Q: What surface does this 73-residue minibinder cover on its target, a LysR family transcriptional regulator from an unclassified Halomonas?

Target: MTNIPTDLLRTFVTIKDLGGFTSAGELLGRSQPAISLQVKKLEEILNTKIFLRGSSLELTEDGEYLYESARNMLEINDQIIAKVKGDNVSGKVRLGIPNDFELAFLPKALRKLSRVYPNIIVEVD

Starting binder: QLNFPSPEEEERFRKALKEALKLQKKLDPADPEAVKQAVKIFKKLGINVDEDDAKKNIKAAAALVRFLIRAMQ

The two are predicted to dock like this:
């Protein structure tokens, strides 16, 4: 039975979200070589490449599938931690978006936020 | 897809999101100067934090940033 360490998944998702290995290393407190090694370990576990060759951040077909699936797994991980440890991140923020913004992603993002942190109140102006 | 007023506005918003995400690693809610700087950065995103409870609310704003950037991918 093969297990994927969740820290490897977190590293991969962070690289994609931030658009860079260096930026991911800065966020995660790891050097760029350490970040690269984590990606290599992930590719070895899965016996596939998840980034296209070169310095580009383009994902392979397997990488695209992994990215979407890993985001879902990490969301569940974070929900477990919040629920079980009693993580009580709470507060109120106001989000002011210009009228000519189309924010199709906003309702989905706010719904996901409320599932993980039910005590955060977002007021949209 | 996102519908920004211009490519320049989209780039500015994306840069502010990345700046705000990187800030979270060094954000100490007990450090007044760090909180003040975070409030300024979040304001670039239209995220307004009530100063009366900024220590608590800054963590909520940081969480919102994480979910916004993932939704934009």
């Amino acid at each position: 039975m093969t297990n994927i360490p969740t820290d490897l998944l977190r590293t991969f998702v962070t690289i994609k979200d931030l658009g860079g290995f260096t930026s991911a290393g800065e966020l995660l407190g790891r050097s760029q070589p350490a970040i690269s090694l984590q990606v290599k370990k992930l590719e070895e576990i899965l016996n596939t490449k998840i980034f296209l060759r070169g310095s580009s951040l383009e994902l392979t077909e397997d990488g695209e599938y992994l990215y979407e699936s890993a985001r879902n797994m990490l969301e569940i991980n974070d929900q477990i931690i919040a629920k079980v440890k009693g993580d009580n991140v709470s507060g109120k923020v106001r989000l002011g978006i210009p009228n000519d913004f189309e924010l199709a992603f906003l309702p989905k993002a706010l719904r996901k936020l409320s599932r993980v942190y039910p005590n955060i109140i977002v007021e949209v102006d | 897809q996102l519908n920004f007023p211009s490519p320049e506005e989209e780039e500015r918003f994306r840069k502010a999101l990345k700046e705000a995400l990187k800030l979270q690693k060094k954000l100490d809610p007990a450090d007044p100067e760090a909180v003040k700087q975070a409030v300024k950065i979040f304001k670039k995103l239209g995220i307004n934090v009530d100063e009366d409870d900024a220590k608590k609310n800054i963590k909520a704003a940081a969480a919102l940033v994480r979910f916004l950037i993932r939704a934009m991918q």

A: It lies along the target's strand at G91 to G96, covers hydrophobic helix residues from F101 to Y117, and reaches the helix bearing D17 and L18. All structures and binding effects here are computed and may be mistaken.

Q: What is your best estimate for the binder substitutions F4M, I47H and Q73F together?

A: Much weaker binding, by this estimate. All sit in loops. M4 gives up target F101, H47 leans on target L95 and I97, and F73 stays peripheral. The binder shifts and its backbone pairing with the target strand changes register, so the damage may be shared.

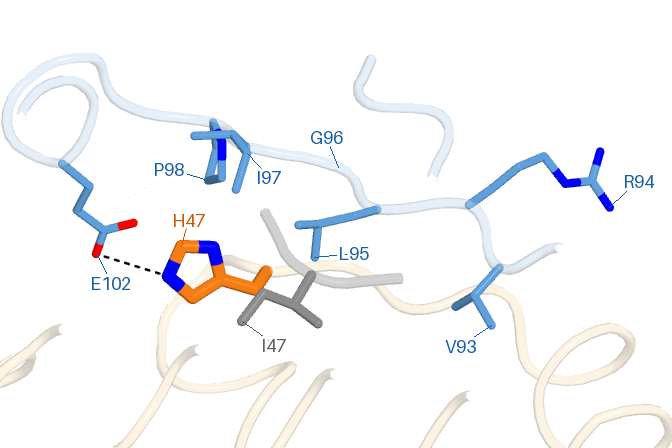
I47H beside target L95 and I97, with the old side chain gray, the new one orange and target residues blue. Only one of the repeated predictions is pictured each time, with dashes for its possible hydrogen bonds; the text counts only contacts that most of the models share.

Q: Is the G46F, Q73E design a stronger binder?

A: Yes, it is predicted to be stronger, and becomes the current lead. Loop residue 46 keeps its backbone hydrogen bond to target G96 and adds a ring against I97, P98 and F101, plausibly covering greasy surface that glycine leaves bare. E73 settles against target D17, and neither substitution is isolated.

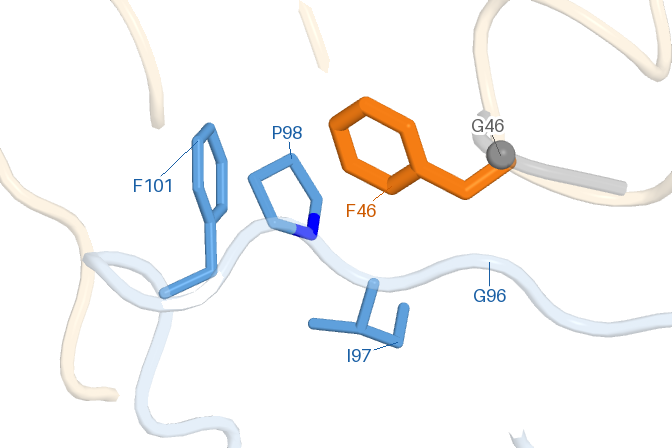
G46F beside target G96, I97, P98 and F101.

Q: Sort D50N with L64M into a bin: stronger, weaker or no change.

A: Much weaker, as modelled. Binder strand residue 50 has no lasting contact either way. In helix 4, M64 trades target L113 for L95 and L110, while binder K56 loses target S90 and G91. The longer side chain may unsettle the helix.

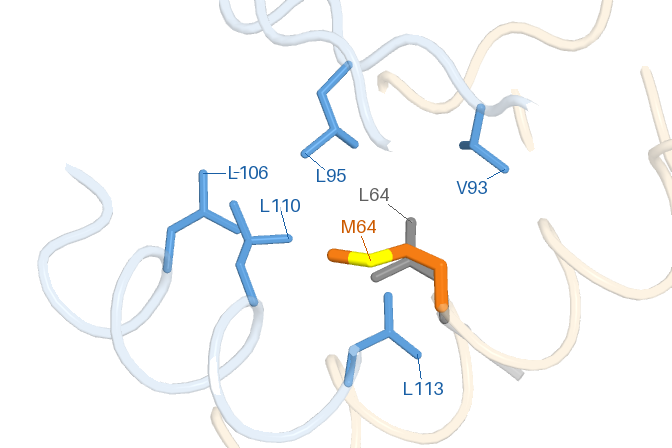
L64M among target L95, L110 and L113.

Q: Should I worry that A63S, L64I and F67G might wreck binding?

A: Yes, predicted binding falls sharply, and no reliable pose emerges. In the current lead, these helix 4 residues cover target K112, L113, V116 and Y117. Deleting the F67 ring is a likely cause, though that is only inference.

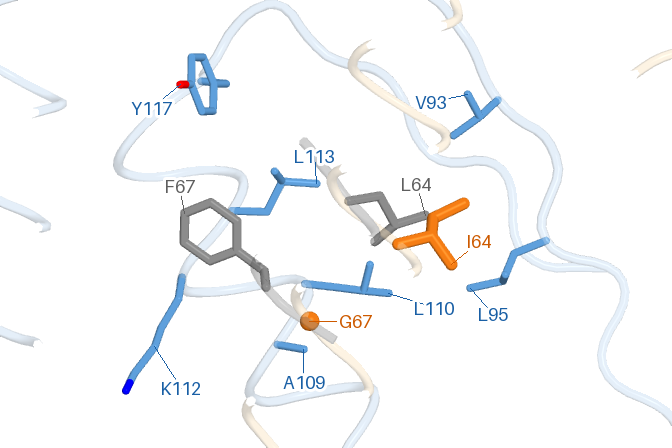
F67G and L64I near target L113 and Y117, with the variant laid onto the earlier pose.

Q: Are P5K, F46M and R70Q predicted to strengthen or weaken binding?

A: To weaken it greatly. Loop residue K5 gains a salt bridge to target D100 but loses F101. M46 loses target I97, and Q70 in helix 4 drops a hydrogen bond to the backbone of target R71. The new charge pair evidently cannot compensate.

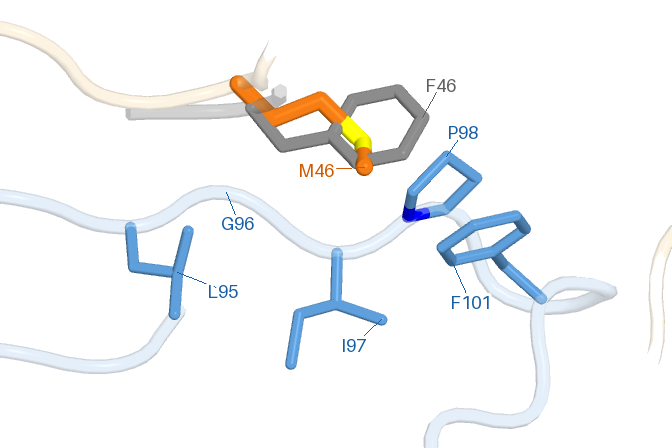
F46M beside target G96, I97, P98 and F101.

Q: Do N3D, N57E and L64Y leave binding unchanged?

A: No, computed binding drops steeply. In the loops, D3 keeps only its backbone bond to target E102, and E57 loses the hydrogen bond to target K92's backbone. Y64 touches more of the target, including V93, L95 and L106, but may be too bulky or polar there.

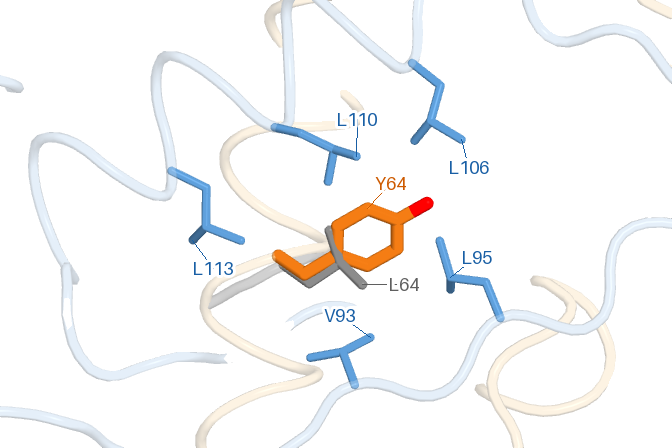
L64Y among target V93, L95, L106, L110 and L113.

Q: How would you estimate K18R with L64M?

A: It weakens binding, by this estimate. R18 in helix 1 newly reaches target L18, and M64 adds target L95 and L110 while keeping L113. These gains don't explain the decline.

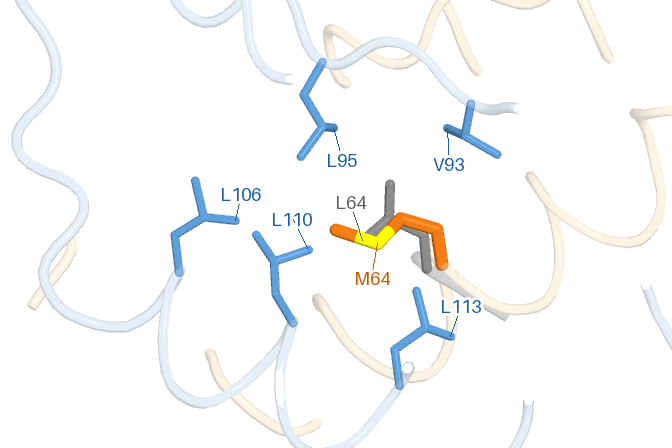
L64M near target L95, L110 and L113.

Q: Does combining F46Q, L64I and F67Y make a stronger binder?

A: No, a far weaker one in the prediction. Q46 hydrogen-bonds to target I97's backbone but abandons P98 and F101. I64 adds target V93, while Y67 loses V116 and Y117. Both phenylalanine sites become more polar, which probably suits their hydrophobic partners poorly.

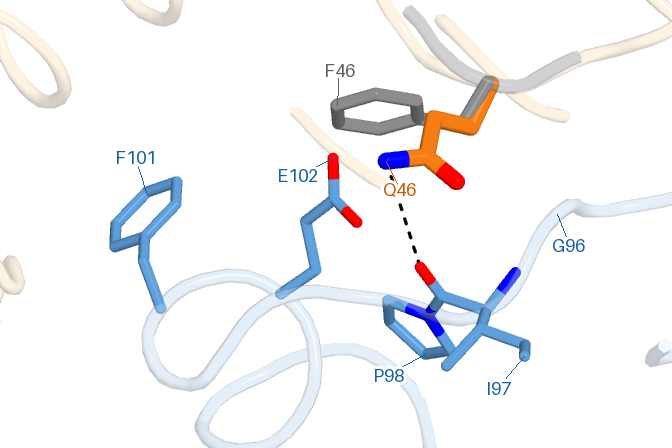
F46Q beside target G96, I97, P98 and F101.

Q: Which bin fits A61L, L68I and E73L?

A: Stronger binder, as predicted, and this design becomes the current lead. In helix 4, L61 only grazes target V93, and I68 moves from target F105 to L106. L73 removes a negative charge beside target D17, possibly easing repulsion. The pose also shifts, bringing binder I47 onto target L95 and I97, so credit is hard to divide.

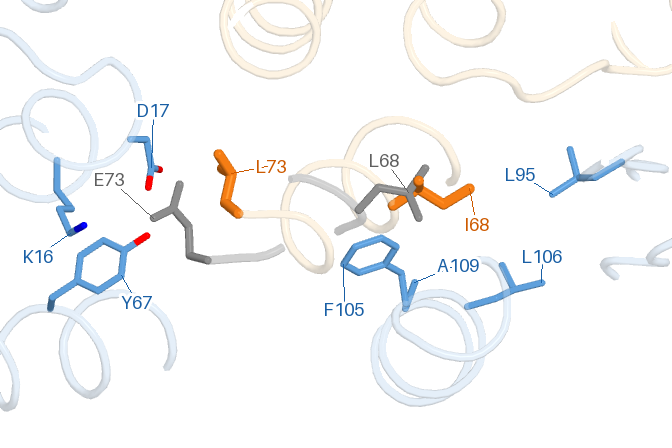
E73L and L68I near target D17, F105 and L106.

Q: I'm worried about F13Y, D53P and L61W. Should I be?

A: Yes, binding is expected to worsen greatly. D53 in helix 3 grips target R94 through a salt bridge and a hydrogen bond to its backbone, and proline loses both. Y13 in helix 1 switches from target F105 to F101. W61 presses on target V93 and L95, perhaps crowding out binder I47, which loses its hold.

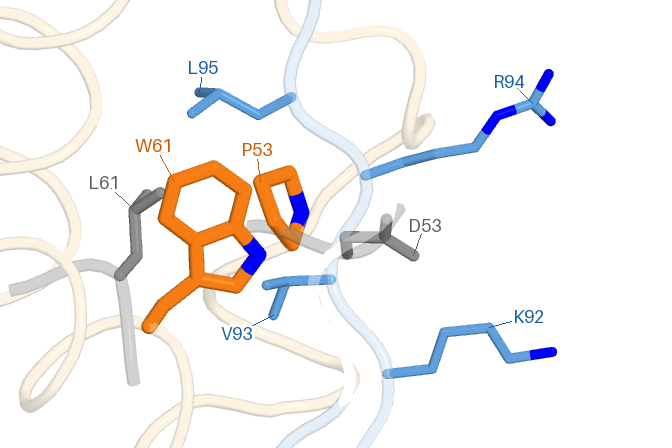
D53P and L61W along target K92 to L95.

Q: Would D53Y, L64Y and F67E strengthen or weaken binding?

A: They are predicted to weaken it severely. Y53 hydrogen-bonds to target K92's backbone but forfeits the R94 salt bridge. Y64 spreads toward target L106, L110 and L113 and leaves V122. E67 loses target V116 and Y117, and its charge probably suits neighboring L113 badly.

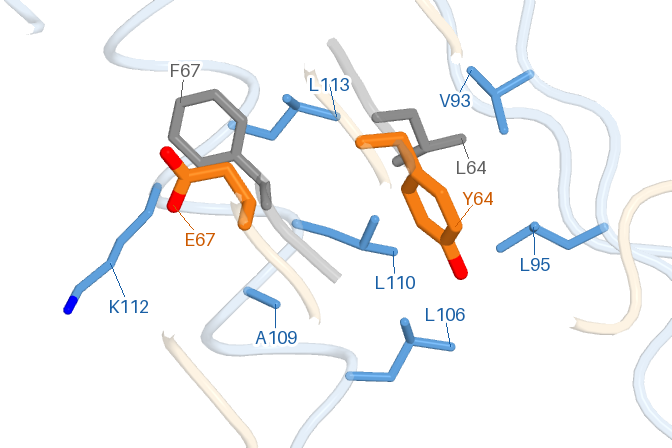
L64Y and F67E near target L95, K112 and L113.

Q: Is binding unchanged by V49A, A60R and R70K?

A: No, modelled binding plunges, with no trustworthy pose to inspect. In the current lead, V49 lies lightly along the target strand, A60 in helix 4 meets target I120, and R70 bonds to target R71. Arginine may not fit alanine's space, but that is a guess.

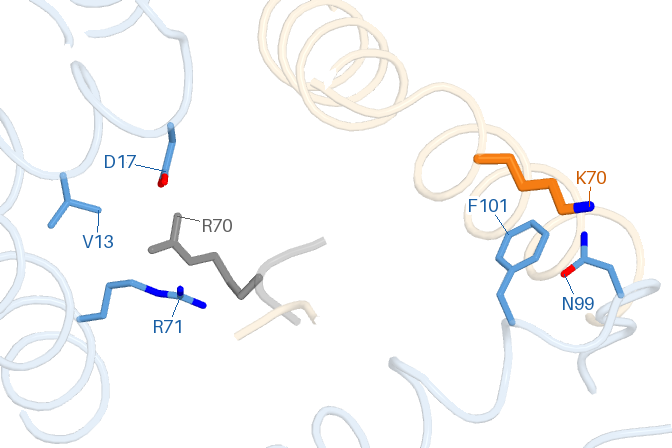
R70K near target D17 and R71, with the variant laid onto the earlier pose.

Q: What is your estimate for K18G, K59N and A63E?

A: Much weaker binding, by this estimate. G18 loses target L18 and may loosen helix 1. In helix 4, N59 mostly withdraws from target V89, while E63 gains a hydrogen bond to target Y117. The lost nonpolar contacts may outweigh that bond.

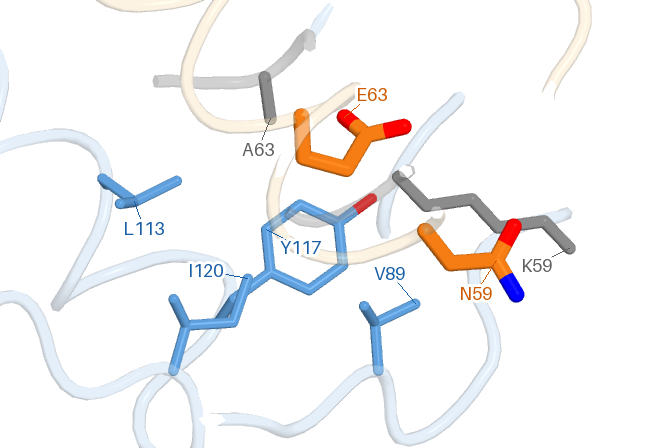
A63E and K59N near target Y117 and V89.

Q: Is the K59I, R66L, A71I design stronger?

A: No, it is predicted to be far weaker, and its placement is uncertain. In the current lead, these helix 4 positions meet target V89, skim Y117 and rest on A109, respectively. Isoleucine may be too large opposite A109, but no dependable structure confirms it.

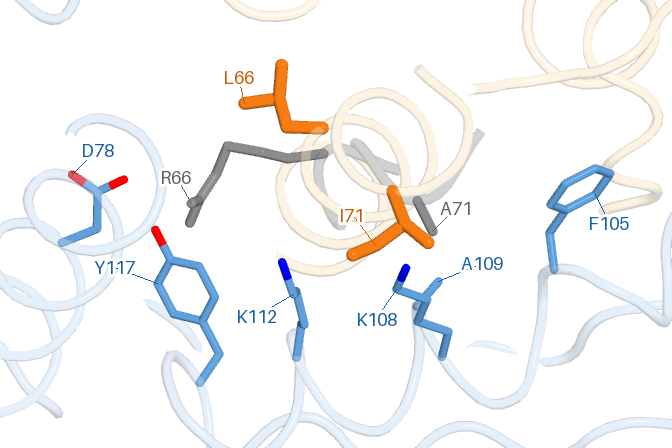
A71I and R66L near target A109 and Y117.

Q: Stronger, weaker or no change for L2I, L21M and F46A?

A: Weaker, as computed. Loop residue I2 keeps target F105 but loses F101, perhaps because its branching shortens its reach. M21 in helix 1 retains target D17 and L18. Position 46 touches only lightly before and after in this pose, so its share is unclear.

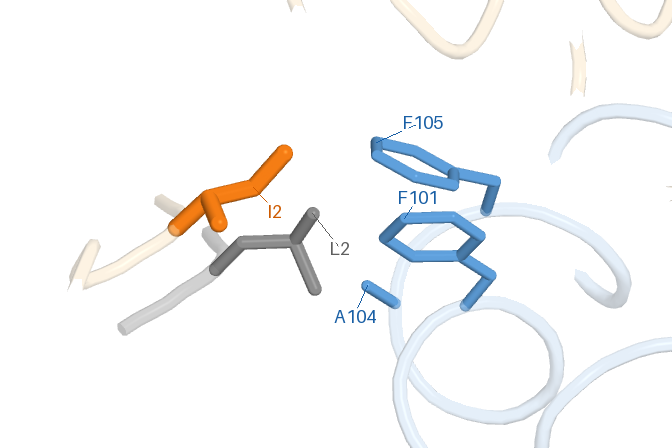
L2I beside target F101, A104 and F105.

Q: Should I fear for binding with K26R, D50N and L73Q?

A: No, they should enhance it by this prediction, and the design becomes the current lead. Q73 leaves target D17 to hydrogen-bond with R71, and binder K25 gains a salt bridge to D17. R26 in helix 1 only brushes the target. N50 loses its salt bridge to target R94 but keeps the backbone pairing. The new polar contacts may explain the gain, and D50N's presence in an earlier loss shows why grouped substitutions resist individual verdicts.

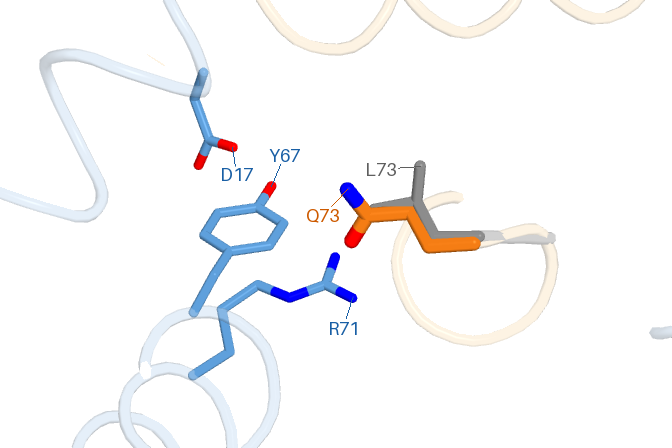
L73Q near target D17 and R71, with the old binder laid onto the new pose.

Q: Are V49Y and Q73L predicted to strengthen or weaken binding?

A: To weaken it greatly. On the binder's strand, Y49 loses valine's contact with target L95. L73 swaps the R71 hydrogen bond for contact with target D17, and binder L2 loses target D100, F101 and A104. Since an earlier lead carries L73, the bulky tyrosine is the likelier culprit.

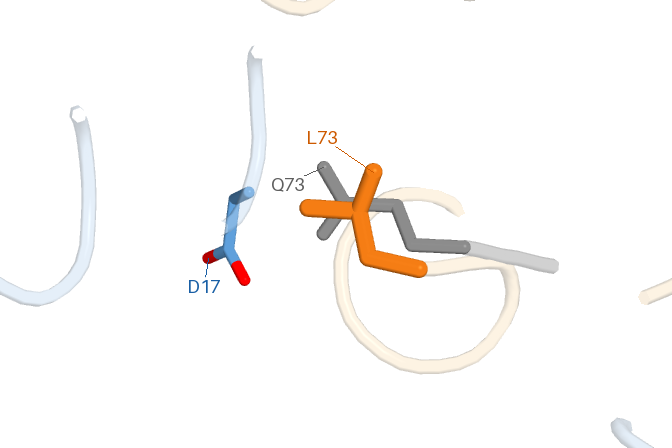
Q73L beside target D17, with the old binder laid onto the new pose.

Q: Which design comes out best?

A: The one with K26R, G46F, D50N, A61L and L68I relative to the start, and glutamine restored at 73. It is predicted to bind far better than the starting binder, with a confidently modelled interface.

Final binder: QLNFPSPEEEERFRKALKEALKLQKRLDPADPEAVKQAVKIFKKLFINVNEDDAKKNIKALAALVRFIIRAMQ

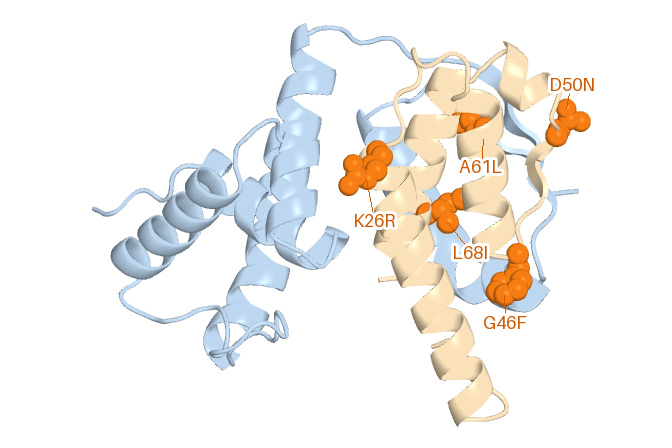
The final complex, with the target pale blue, the binder pale orange and side chains differing from the start as orange spheres.

Q: What does this target want from a binder?

A: The predictions favor backbone pairing from binder positions 48 and 50 to target G96 and R94, with aspartate at 53 holding R94. They favor medium-sized aliphatic residues at 47, 49 and 64 over target L95, leucine at 2 and phenylalanine at 13 and 46 around target F101, and phenylalanine at 67 against target L113, V116 and Y117. Alanine fits at 60, 63 and 71. At the rim, K25 pairs with target D17, and Q73 with target R71.

They argue against bulk at 49 or 64, polar replacements at 46 or 67, and losing D53, though every design changes several positions at once. Extra contacts alone do not ensure better predicted binding.